Biochemist: The site on this betaproteobacterial (2Fe-2S)-binding protein mixes acids, an arginine and exposed backbone with nonpolar patches. How can a nanobody cover those patches without stranding the polar groups?

The target is: MPIVKFIDLEGAEHTVEAEIGQSVMQVGIANLVPDLVSECGGNCACASCHALVDEGWLDRLEPPQQLEADMLTCVQDYRSNSRLTCQIKMRPELDGLIVRVVNNGY

The starting nanobody is: EVQLQESGGGLVQAGGSLRLSCAASGRTSSIAIMGWFRQAPGKEREFVAEINFRNDNTYYADSVKGRFTISRDNAKNTVYLQMNSLKPEDTAVYYCAAELIGEYYRRYWGQGTQVTVSS

Folding the sequences together gives this model.
Amino acid sequence: MPIVKFIDLEGAEHTVEAEIGQSVMQVGIANLVPDLVSECGGNCACASCHALVDEGWLDRLEPPQQLEADMLTCVQDYRSNSRLTCQIKMRPELDGLIVRVVNNGY
Amino acid sequence: EVQLQESGGGLVQAGGSLRLSCAASGRTSSIAIMGWFRQAPGKEREFVAEINFRNDNTYYADSVKGRFTISRDNAKNTVYLQMNSLKPEDTAVYYCAAELIGEYYRRYWGQGTQVTVSS
């Protein structure tokens, strides 16, 4: 099973296992990663799952589709490595993915 | 499309300062973020600093916080990296990068400028 490393707002690391096909948001919430929330259930209707993908991993992700890209325009602290974690589905190639949790104001 | 041209690199003694510039041309009204990355020989490219054009928030890698300052001149579509208290570990090729509104899947790169810090 691929693993995901979440870095929380305090800098603590949470290394967790993911099932193939789970979203990164689902993985974090299921493993009680702090401050990761899902207001819209992962339907890309809100920015609550916004997080930062480690620079070394960005090129391995598919580009955001138009719905995600549009929602990212609503994020107050957009970063060059910003993604909506509900839109990233775990695959074997993402084993070791590193994601940093951010304060989205929830 | 946007094109980026870096300048300001060079040789400097440890403890010294340099100011890098990056001028953007093309679809510059659509720029969402500009920033700096660096790559030392034999190492992976690493993030240095970036500035969000919507709100002017700035972000820095931990290794440069307190020593480097990113700023921009909106009238000239130019960002600057003021590098103070330089260390030999800062030696790298510095690359300017930009992302455009609506093109979040594409990052544009400059050609790079060499910074060498001698002890």

Structural biologist: The structures are computed, and every binding verdict is a prediction from a modeled interface, with nothing measured. Numbering runs sequentially along each chain, without an antibody scheme. Initially, the binder's CDR2 faces target residues Asp77 to Ser80, while CDR3 reaches Pro63, Pro64 and a neighbouring helix.

Biochemist: Mutations are always in the binder, and each mutant is compared with the current lead, for now the starting sequence. Does Asn52 to Lys favour or disfavour binding?

Structural biologist: It is predicted to disfavour binding. Asn52 in CDR2 hydrogen-bonds to the backbone of target Tyr78, and the mutant has no reliable placement. A long, charged lysine probably cannot reproduce that short link.

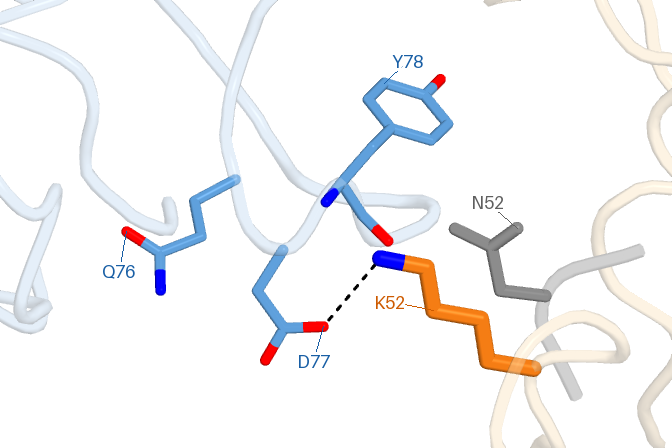
Asn52 to Lys near target Gln76, Asp77 and Tyr78, with the old side chain gray, the new one orange and target residues blue. Each close-up shows one of several predicted models, with close polar atoms joined by dashes; a bond that most other predictions lack is treated as absent in the text.

Biochemist: Is Arg54 to Lys enhancing, neutral or detrimental?

Structural biologist: Neutral, by prediction. In this design, Arg54 of CDR2 only grazes target Thr73, and lysine makes no lasting contact.

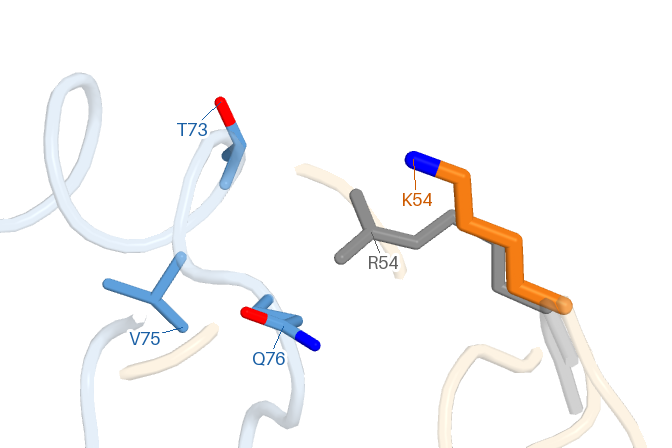
Arg54 to Lys beside target Thr73, Val75 and Gln76.

Biochemist: Is complex formation favoured by Arg54 to Asn?

Structural biologist: It is expected to be about unchanged. Asparagine gives up both the charge and the glancing contact with target Thr73, so neither seems important here.

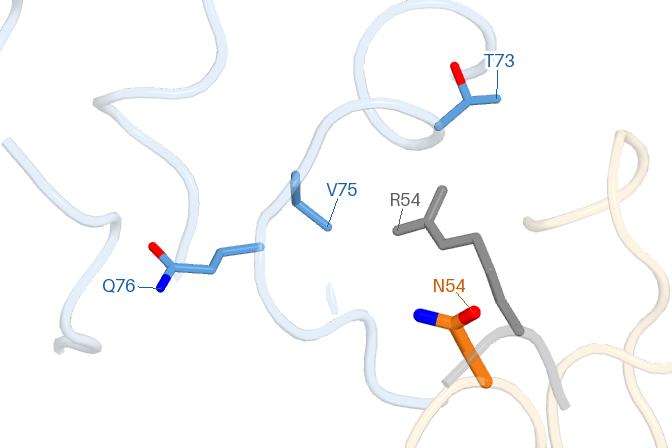
Arg54 to Asn beside target Thr73, Val75 and Gln76.

Biochemist: Would Ile33 to Val, Glu50 to Arg and Tyr104 to Ile tighten or loosen the grip?

Structural biologist: Loosen it, the prediction says, leaving no dependable pose. Ile33 normally rests against target residues 78 to 80, and Tyr104 against Ala69, Thr73 and Tyr78. Glu50 forms a salt bridge with target Arg79 and hydrogen-bonds to Ser80. Putting arginine opposite arginine is a plausible culprit, but the mutations aren't separated.

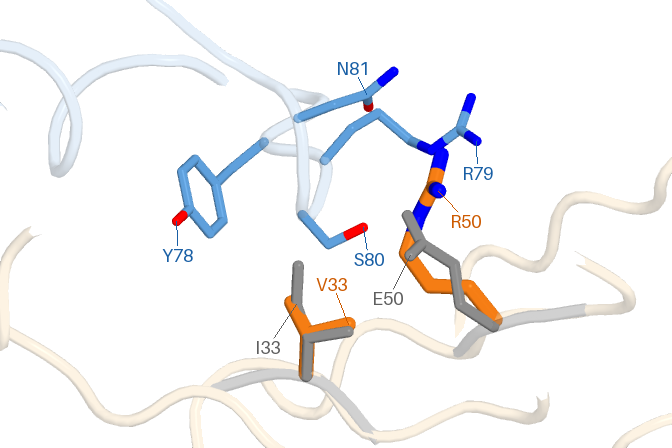
Glu50 to Arg and Ile33 to Val, overlaid on the earlier pose, near target Tyr78, Arg79, Ser80 and Asn81.

Biochemist: How do Ile33 to Thr, Asn57 to Tyr and Tyr59 to Asp change binding?

Structural biologist: They erode predicted binding, and the placement becomes uncertain. Asn57 and Tyr59 both hydrogen-bond to target Asp77, so this mutant replaces two of that acid's partners while making position 33 more polar. Any of these could contribute.

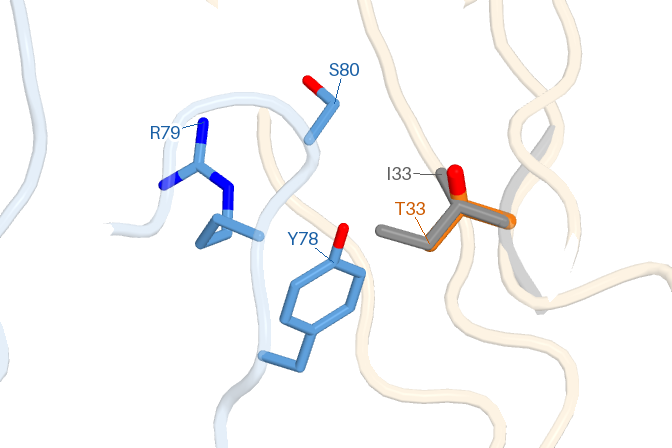
Ile33 to Thr, overlaid on the earlier pose, near target Tyr78, Arg79 and Ser80.

Biochemist: Is binding preserved with Ser29 to Phe?

Structural biologist: Yes, essentially preserved in the model. Neither side chain at this CDR1 position holds a contact with the target. The starting sequence is still the current lead.

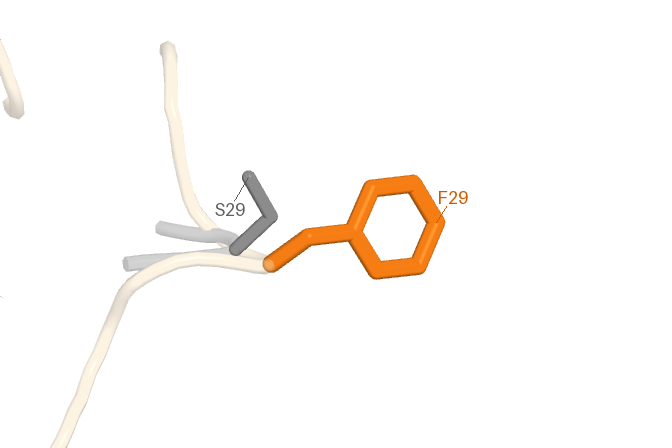
Ser29 to Phe, with no target residue near enough to draw.

Biochemist: Do Asp56 to Asn, Thr58 to Lys and Leu100 to Ser favour or disfavour binding?

Structural biologist: They favour predicted binding, and this becomes the current lead. None contacts the target steadily, before or after. Elsewhere, binder Ala32 now packs against target Tyr78 and binder Ile101 against Thr73 and Tyr78, while binder Tyr104 leaves Thr73. The loops may settle differently, though no single mutation can be credited.

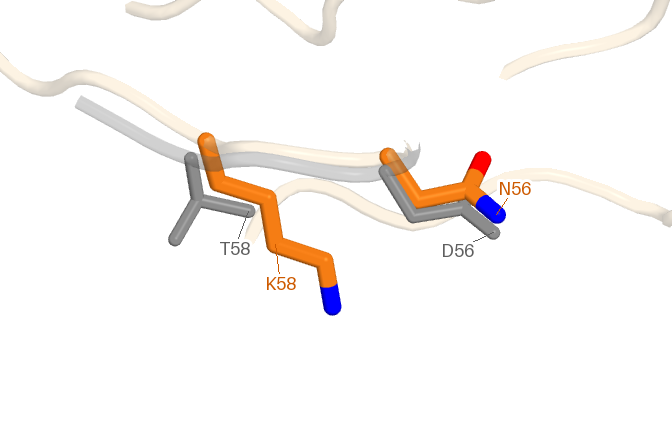
Asp56 to Asn and Thr58 to Lys, with no target residue near enough to draw.

Biochemist: On that background, how would you classify Arg54 to Lys?

Structural biologist: Strongly enhancing, by prediction, so it joins the current lead. Here Arg54 lies against target Thr73 and hydrogen-bonds to its backbone, whereas lysine only brushes it. Binder Gly102 trades a hydrogen bond to target Gln66 for backbone-to-backbone bonds with Ala69 and Asp70, and binder Glu50 packs against Ser80. Releasing arginine's hold may let CDR3 seat better. The same mutation was neutral when arginine had little hold to release.

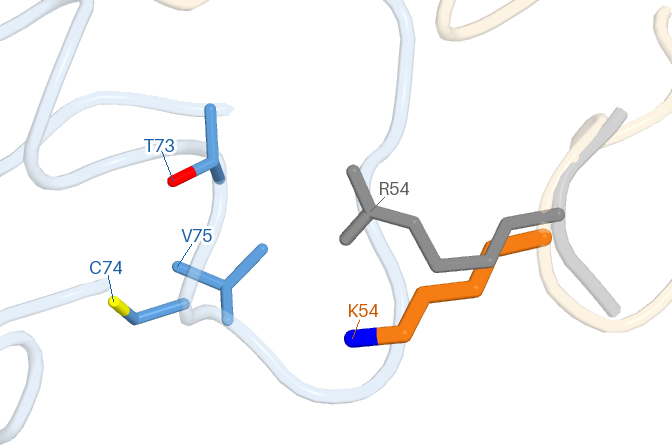
Arg54 to Lys beside target Thr73, Cys74 and Val75.

Biochemist: Is complex formation favoured by Ile33 to Val, Phe53 to Trp and Arg106 to Phe?

Structural biologist: Heavily disfavoured in the prediction, with no trustworthy pose. Only Ile33 has steady contacts to lose, against target Tyr78 and Arg79. Valine may underfill that space, but the new aromatics could also disturb their loops.

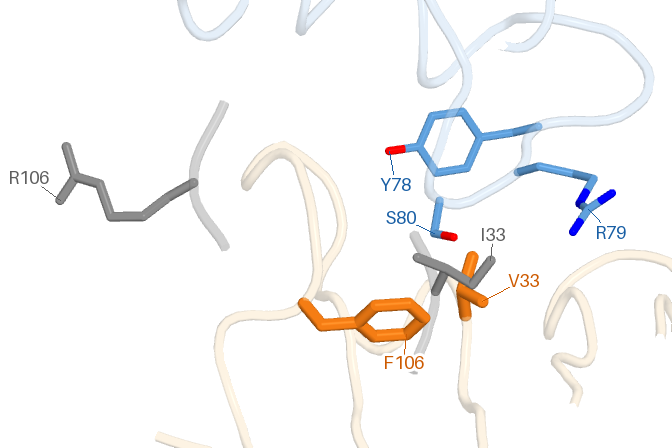
Ile33 to Val and Arg106 to Phe near target Tyr78, Arg79 and Ser80.

Biochemist: Would Glu99 to Thr, Ile101 to Thr and Gly102 to Tyr tighten or loosen the grip?

Structural biologist: They are expected to loosen it. In CDR3, Thr99 lacks glutamate's hydrogen bond to target Tyr78. Thr101 touches only Thr73, where isoleucine also covers Leu72 and Tyr78, and Tyr102 loses glycine's backbone bonds. A new salt bridge from binder Arg107 to target Glu55 apparently cannot compensate.

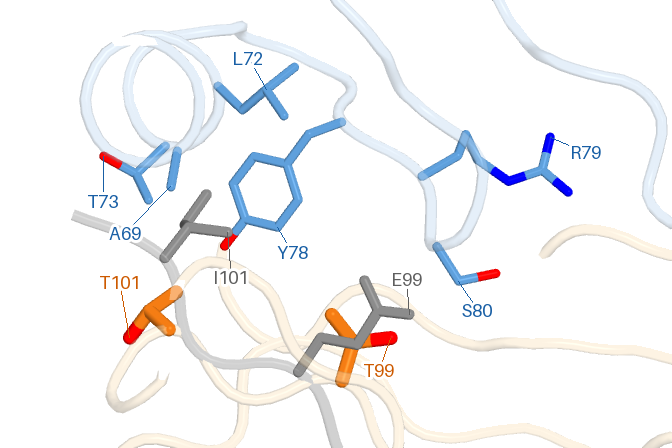
Ile101 to Thr and Glu99 to Thr near target Ala69, Leu72, Thr73 and Tyr78 to Ser80.

Biochemist: How does Glu103 to Asp change binding?

Structural biologist: It sharply erodes predicted binding. Either acid merely skims target Gln66, but neighbouring Gly102 loses its bonds to target Ala69 and Asp70, and binder Ile101 leaves Leu72. Aspartate has different backbone preferences, so I suspect it reshapes CDR3.

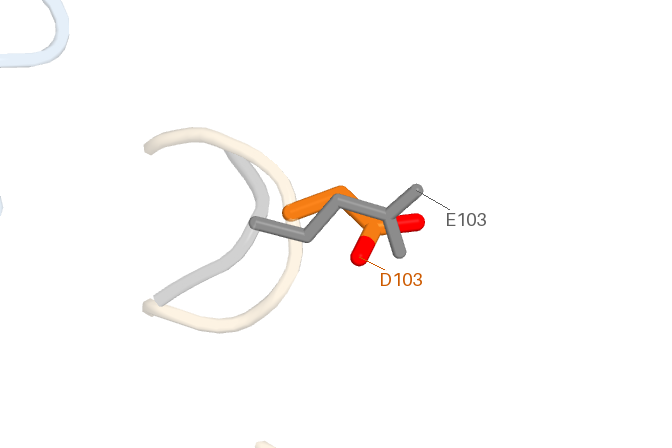
Glu103 to Asp, with the old binder overlaid on the new pose and no target residue near enough to draw.

Biochemist: Is binding preserved with Ile101 to Leu?

Structural biologist: Yes, it is computed to be about the same. Leucine covers target Leu72, Thr73 and Tyr78 just as isoleucine does, suggesting that this patch accepts either branching pattern. The current lead keeps isoleucine.

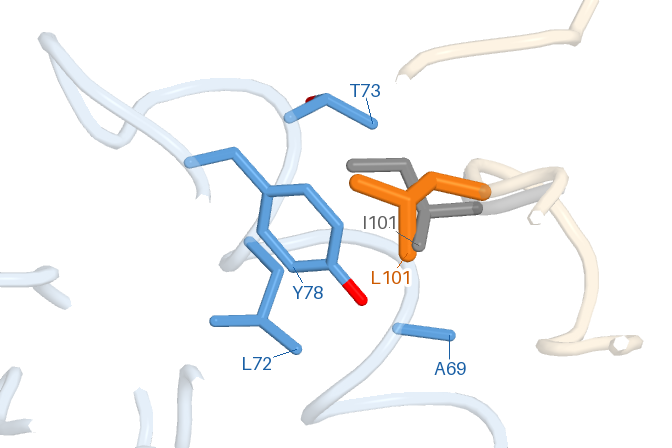
Ile101 to Leu against target Ala69, Leu72, Thr73 and Tyr78.

Biochemist: Does Tyr59 to Asp, alone, favour or disfavour binding?

Structural biologist: It strongly disfavours predicted binding, and no convincing pose emerges. Tyrosine hydrogen-bonds to target Asp77 and lies against Arg79. Aspartate lacks that reach and ring surface, and probably brings unwelcome negative charge near Asp77.

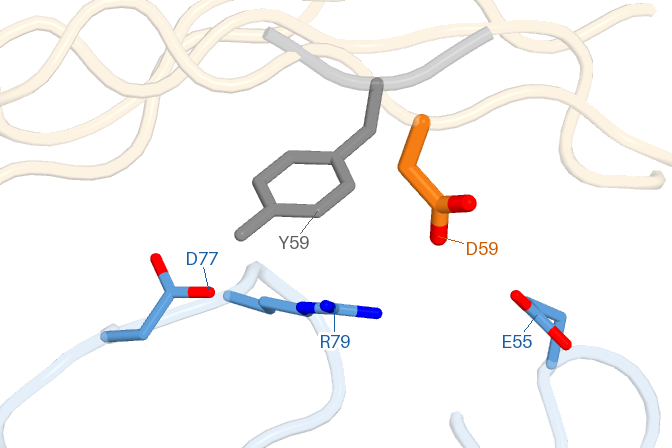
Tyr59 to Asp near target Glu55, Asp77 and Arg79.

Biochemist: Are Asn55 to Thr, Glu99 to Asp and Arg106 to Phe enhancing, neutral or detrimental?

Structural biologist: Very detrimental, in the model. Thr55 loses asparagine's hydrogen bonds to target Asp77 and the Gln76 backbone. Asp99 keeps glutamate's contacts with Tyr78 and Ser80, and Phe106 gains one with Ser80. However, the binder shifts, and Gly102 loses its backbone bonds. This mutant alone can't say which mutation is responsible.

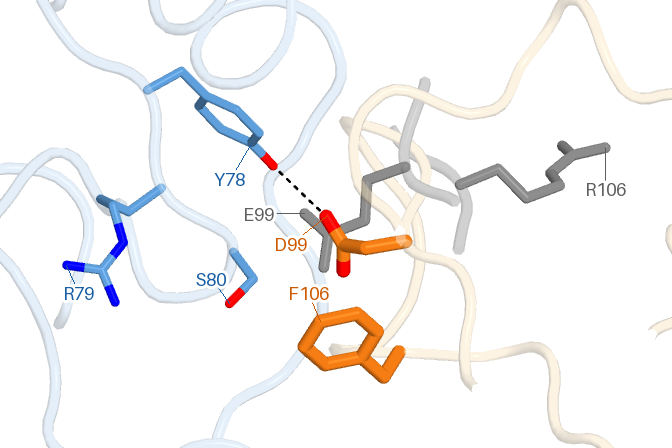
Glu99 to Asp and Arg106 to Phe near target Tyr78, Arg79 and Ser80.

Biochemist: Is complex formation favoured by Glu99 to Leu, Ile101 to Trp and Tyr105 to Phe?

Structural biologist: Markedly disfavoured, by prediction. Leucine cannot keep the hydrogen bond to target Tyr78. Trp101 retains isoleucine's partners, while Phe105 moves from target Pro63 and Pro64 to Pro64 and Ala69. Gly102 again loses its backbone bonds, which new contacts around Tyr78 seemingly cannot replace.

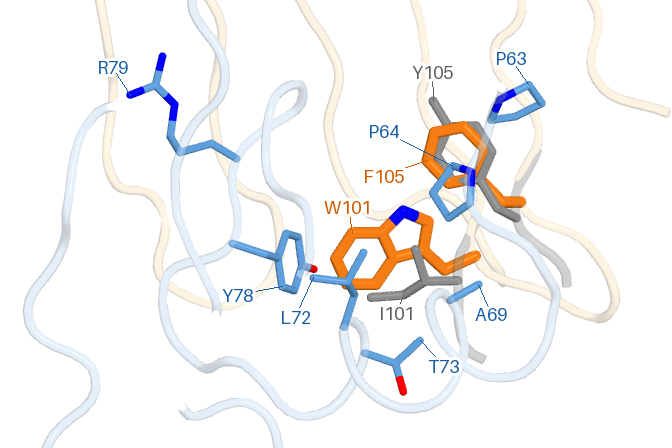
Ile101 to Trp and Tyr105 to Phe near target Pro63, Pro64, Ala69, Leu72, Thr73, Tyr78 and Arg79.

Biochemist: Would Ala32 to Leu, Gly102 to Tyr and Arg107 to Leu tighten or loosen the grip?

Structural biologist: Loosen it considerably, the model suggests. Leu32 still meets target Tyr78, and Leu107 loses a faint contact with Ser80. Tyr102 leans on Thr73 instead of bonding to Ala69 and Asp70. Glycine may permit a close approach that tyrosine blocks, though both Tyr102 mutants carry other mutations.

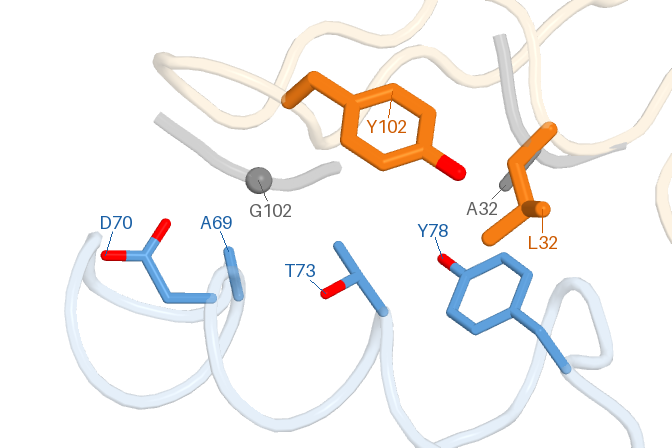
Gly102 to Tyr and Ala32 to Leu near target Ala69, Asp70, Thr73 and Tyr78.

Biochemist: How does Glu99 to Asp change binding by itself?

Structural biologist: It boosts predicted binding and enters the current lead. Aspartate keeps the hydrogen bond to target Tyr78 and now packs against that residue rather than Ser80. Binder Tyr59 also gains packing against Asp77. The shorter acid may fit more snugly, so the earlier triple's loss probably involves its companion mutations.

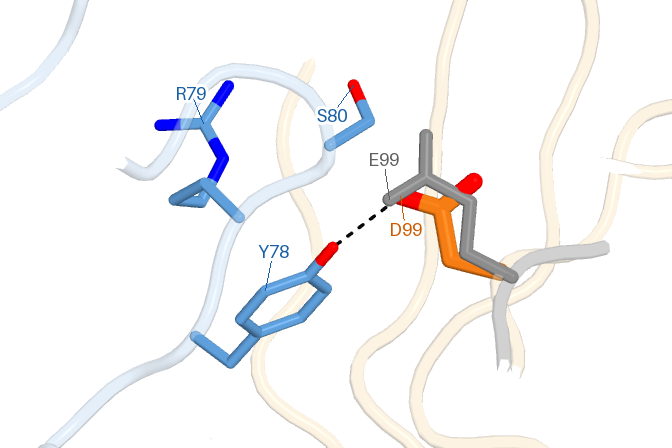
Glu99 to Asp near target Tyr78, Arg79 and Ser80.

Biochemist: Is binding preserved with Glu50 to Ile?

Structural biologist: No, it is predicted to fall steeply, with no credible pose. Isoleucine can supply neither the salt bridge to target Arg79 nor the hydrogen bonds to Ser80 and its backbone, probably leaving those polar groups without a partner.

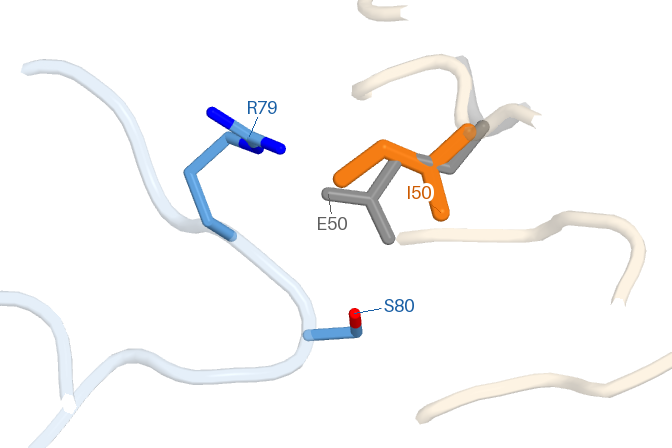
Glu50 to Ile, overlaid on the earlier pose, near target Arg79 and Ser80.

Biochemist: Which design comes out best overall?

Structural biologist: The one combining Arg54 to Lys, Asp56 to Asn, Thr58 to Lys, Glu99 to Asp and Leu100 to Ser. Its interface is confidently modeled, and its predicted binding is far better than the starting nanobody's.

Its sequence is: EVQLQESGGGLVQAGGSLRLSCAASGRTSSIAIMGWFRQAPGKEREFVAEINFKNNNKYYADSVKGRFTISRDNAKNTVYLQMNSLKPEDTAVYYCAADSIGEYYRRYWGQGTQVTVSS

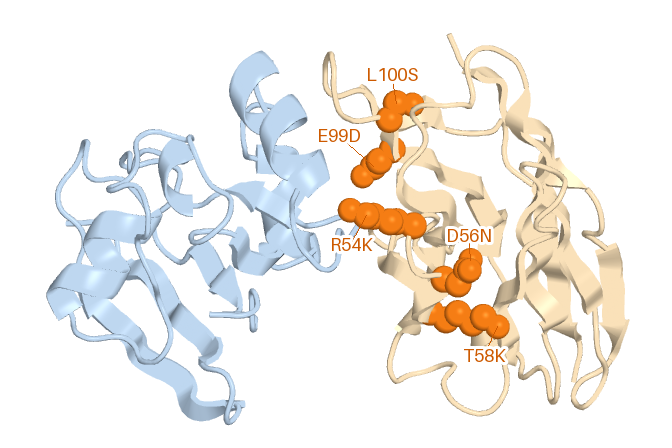
The final complex, with the target pale blue, the binder pale orange and side chains differing from the start as orange spheres.

Biochemist: So what does this target want from a binder?

Structural biologist: The predictions favour polar partners for its Asp77 to Ser80 loop. That means binder Glu50 for Arg79 and Ser80, Asn52 for the Tyr78 backbone, and Asn55, Asn57 and Tyr59 around Asp77. Target Tyr78 suits a short acid at binder position 99, with Ala32 and Ile33 packed alongside.

On the helix, they favour isoleucine or leucine at binder position 101 and Gly102 bonded backbone to backbone, apparently helped by Lys54 and Glu103. At the edges, binder Tyr105 covers the two prolines and framework Phe47 meets target Glu55.

They argue against removing the acid at binder position 50, putting lysine at 52 or aspartate at 59, and making CDR3 changes that break Gly102's bonds, even ones as conservative as Glu103 to Asp.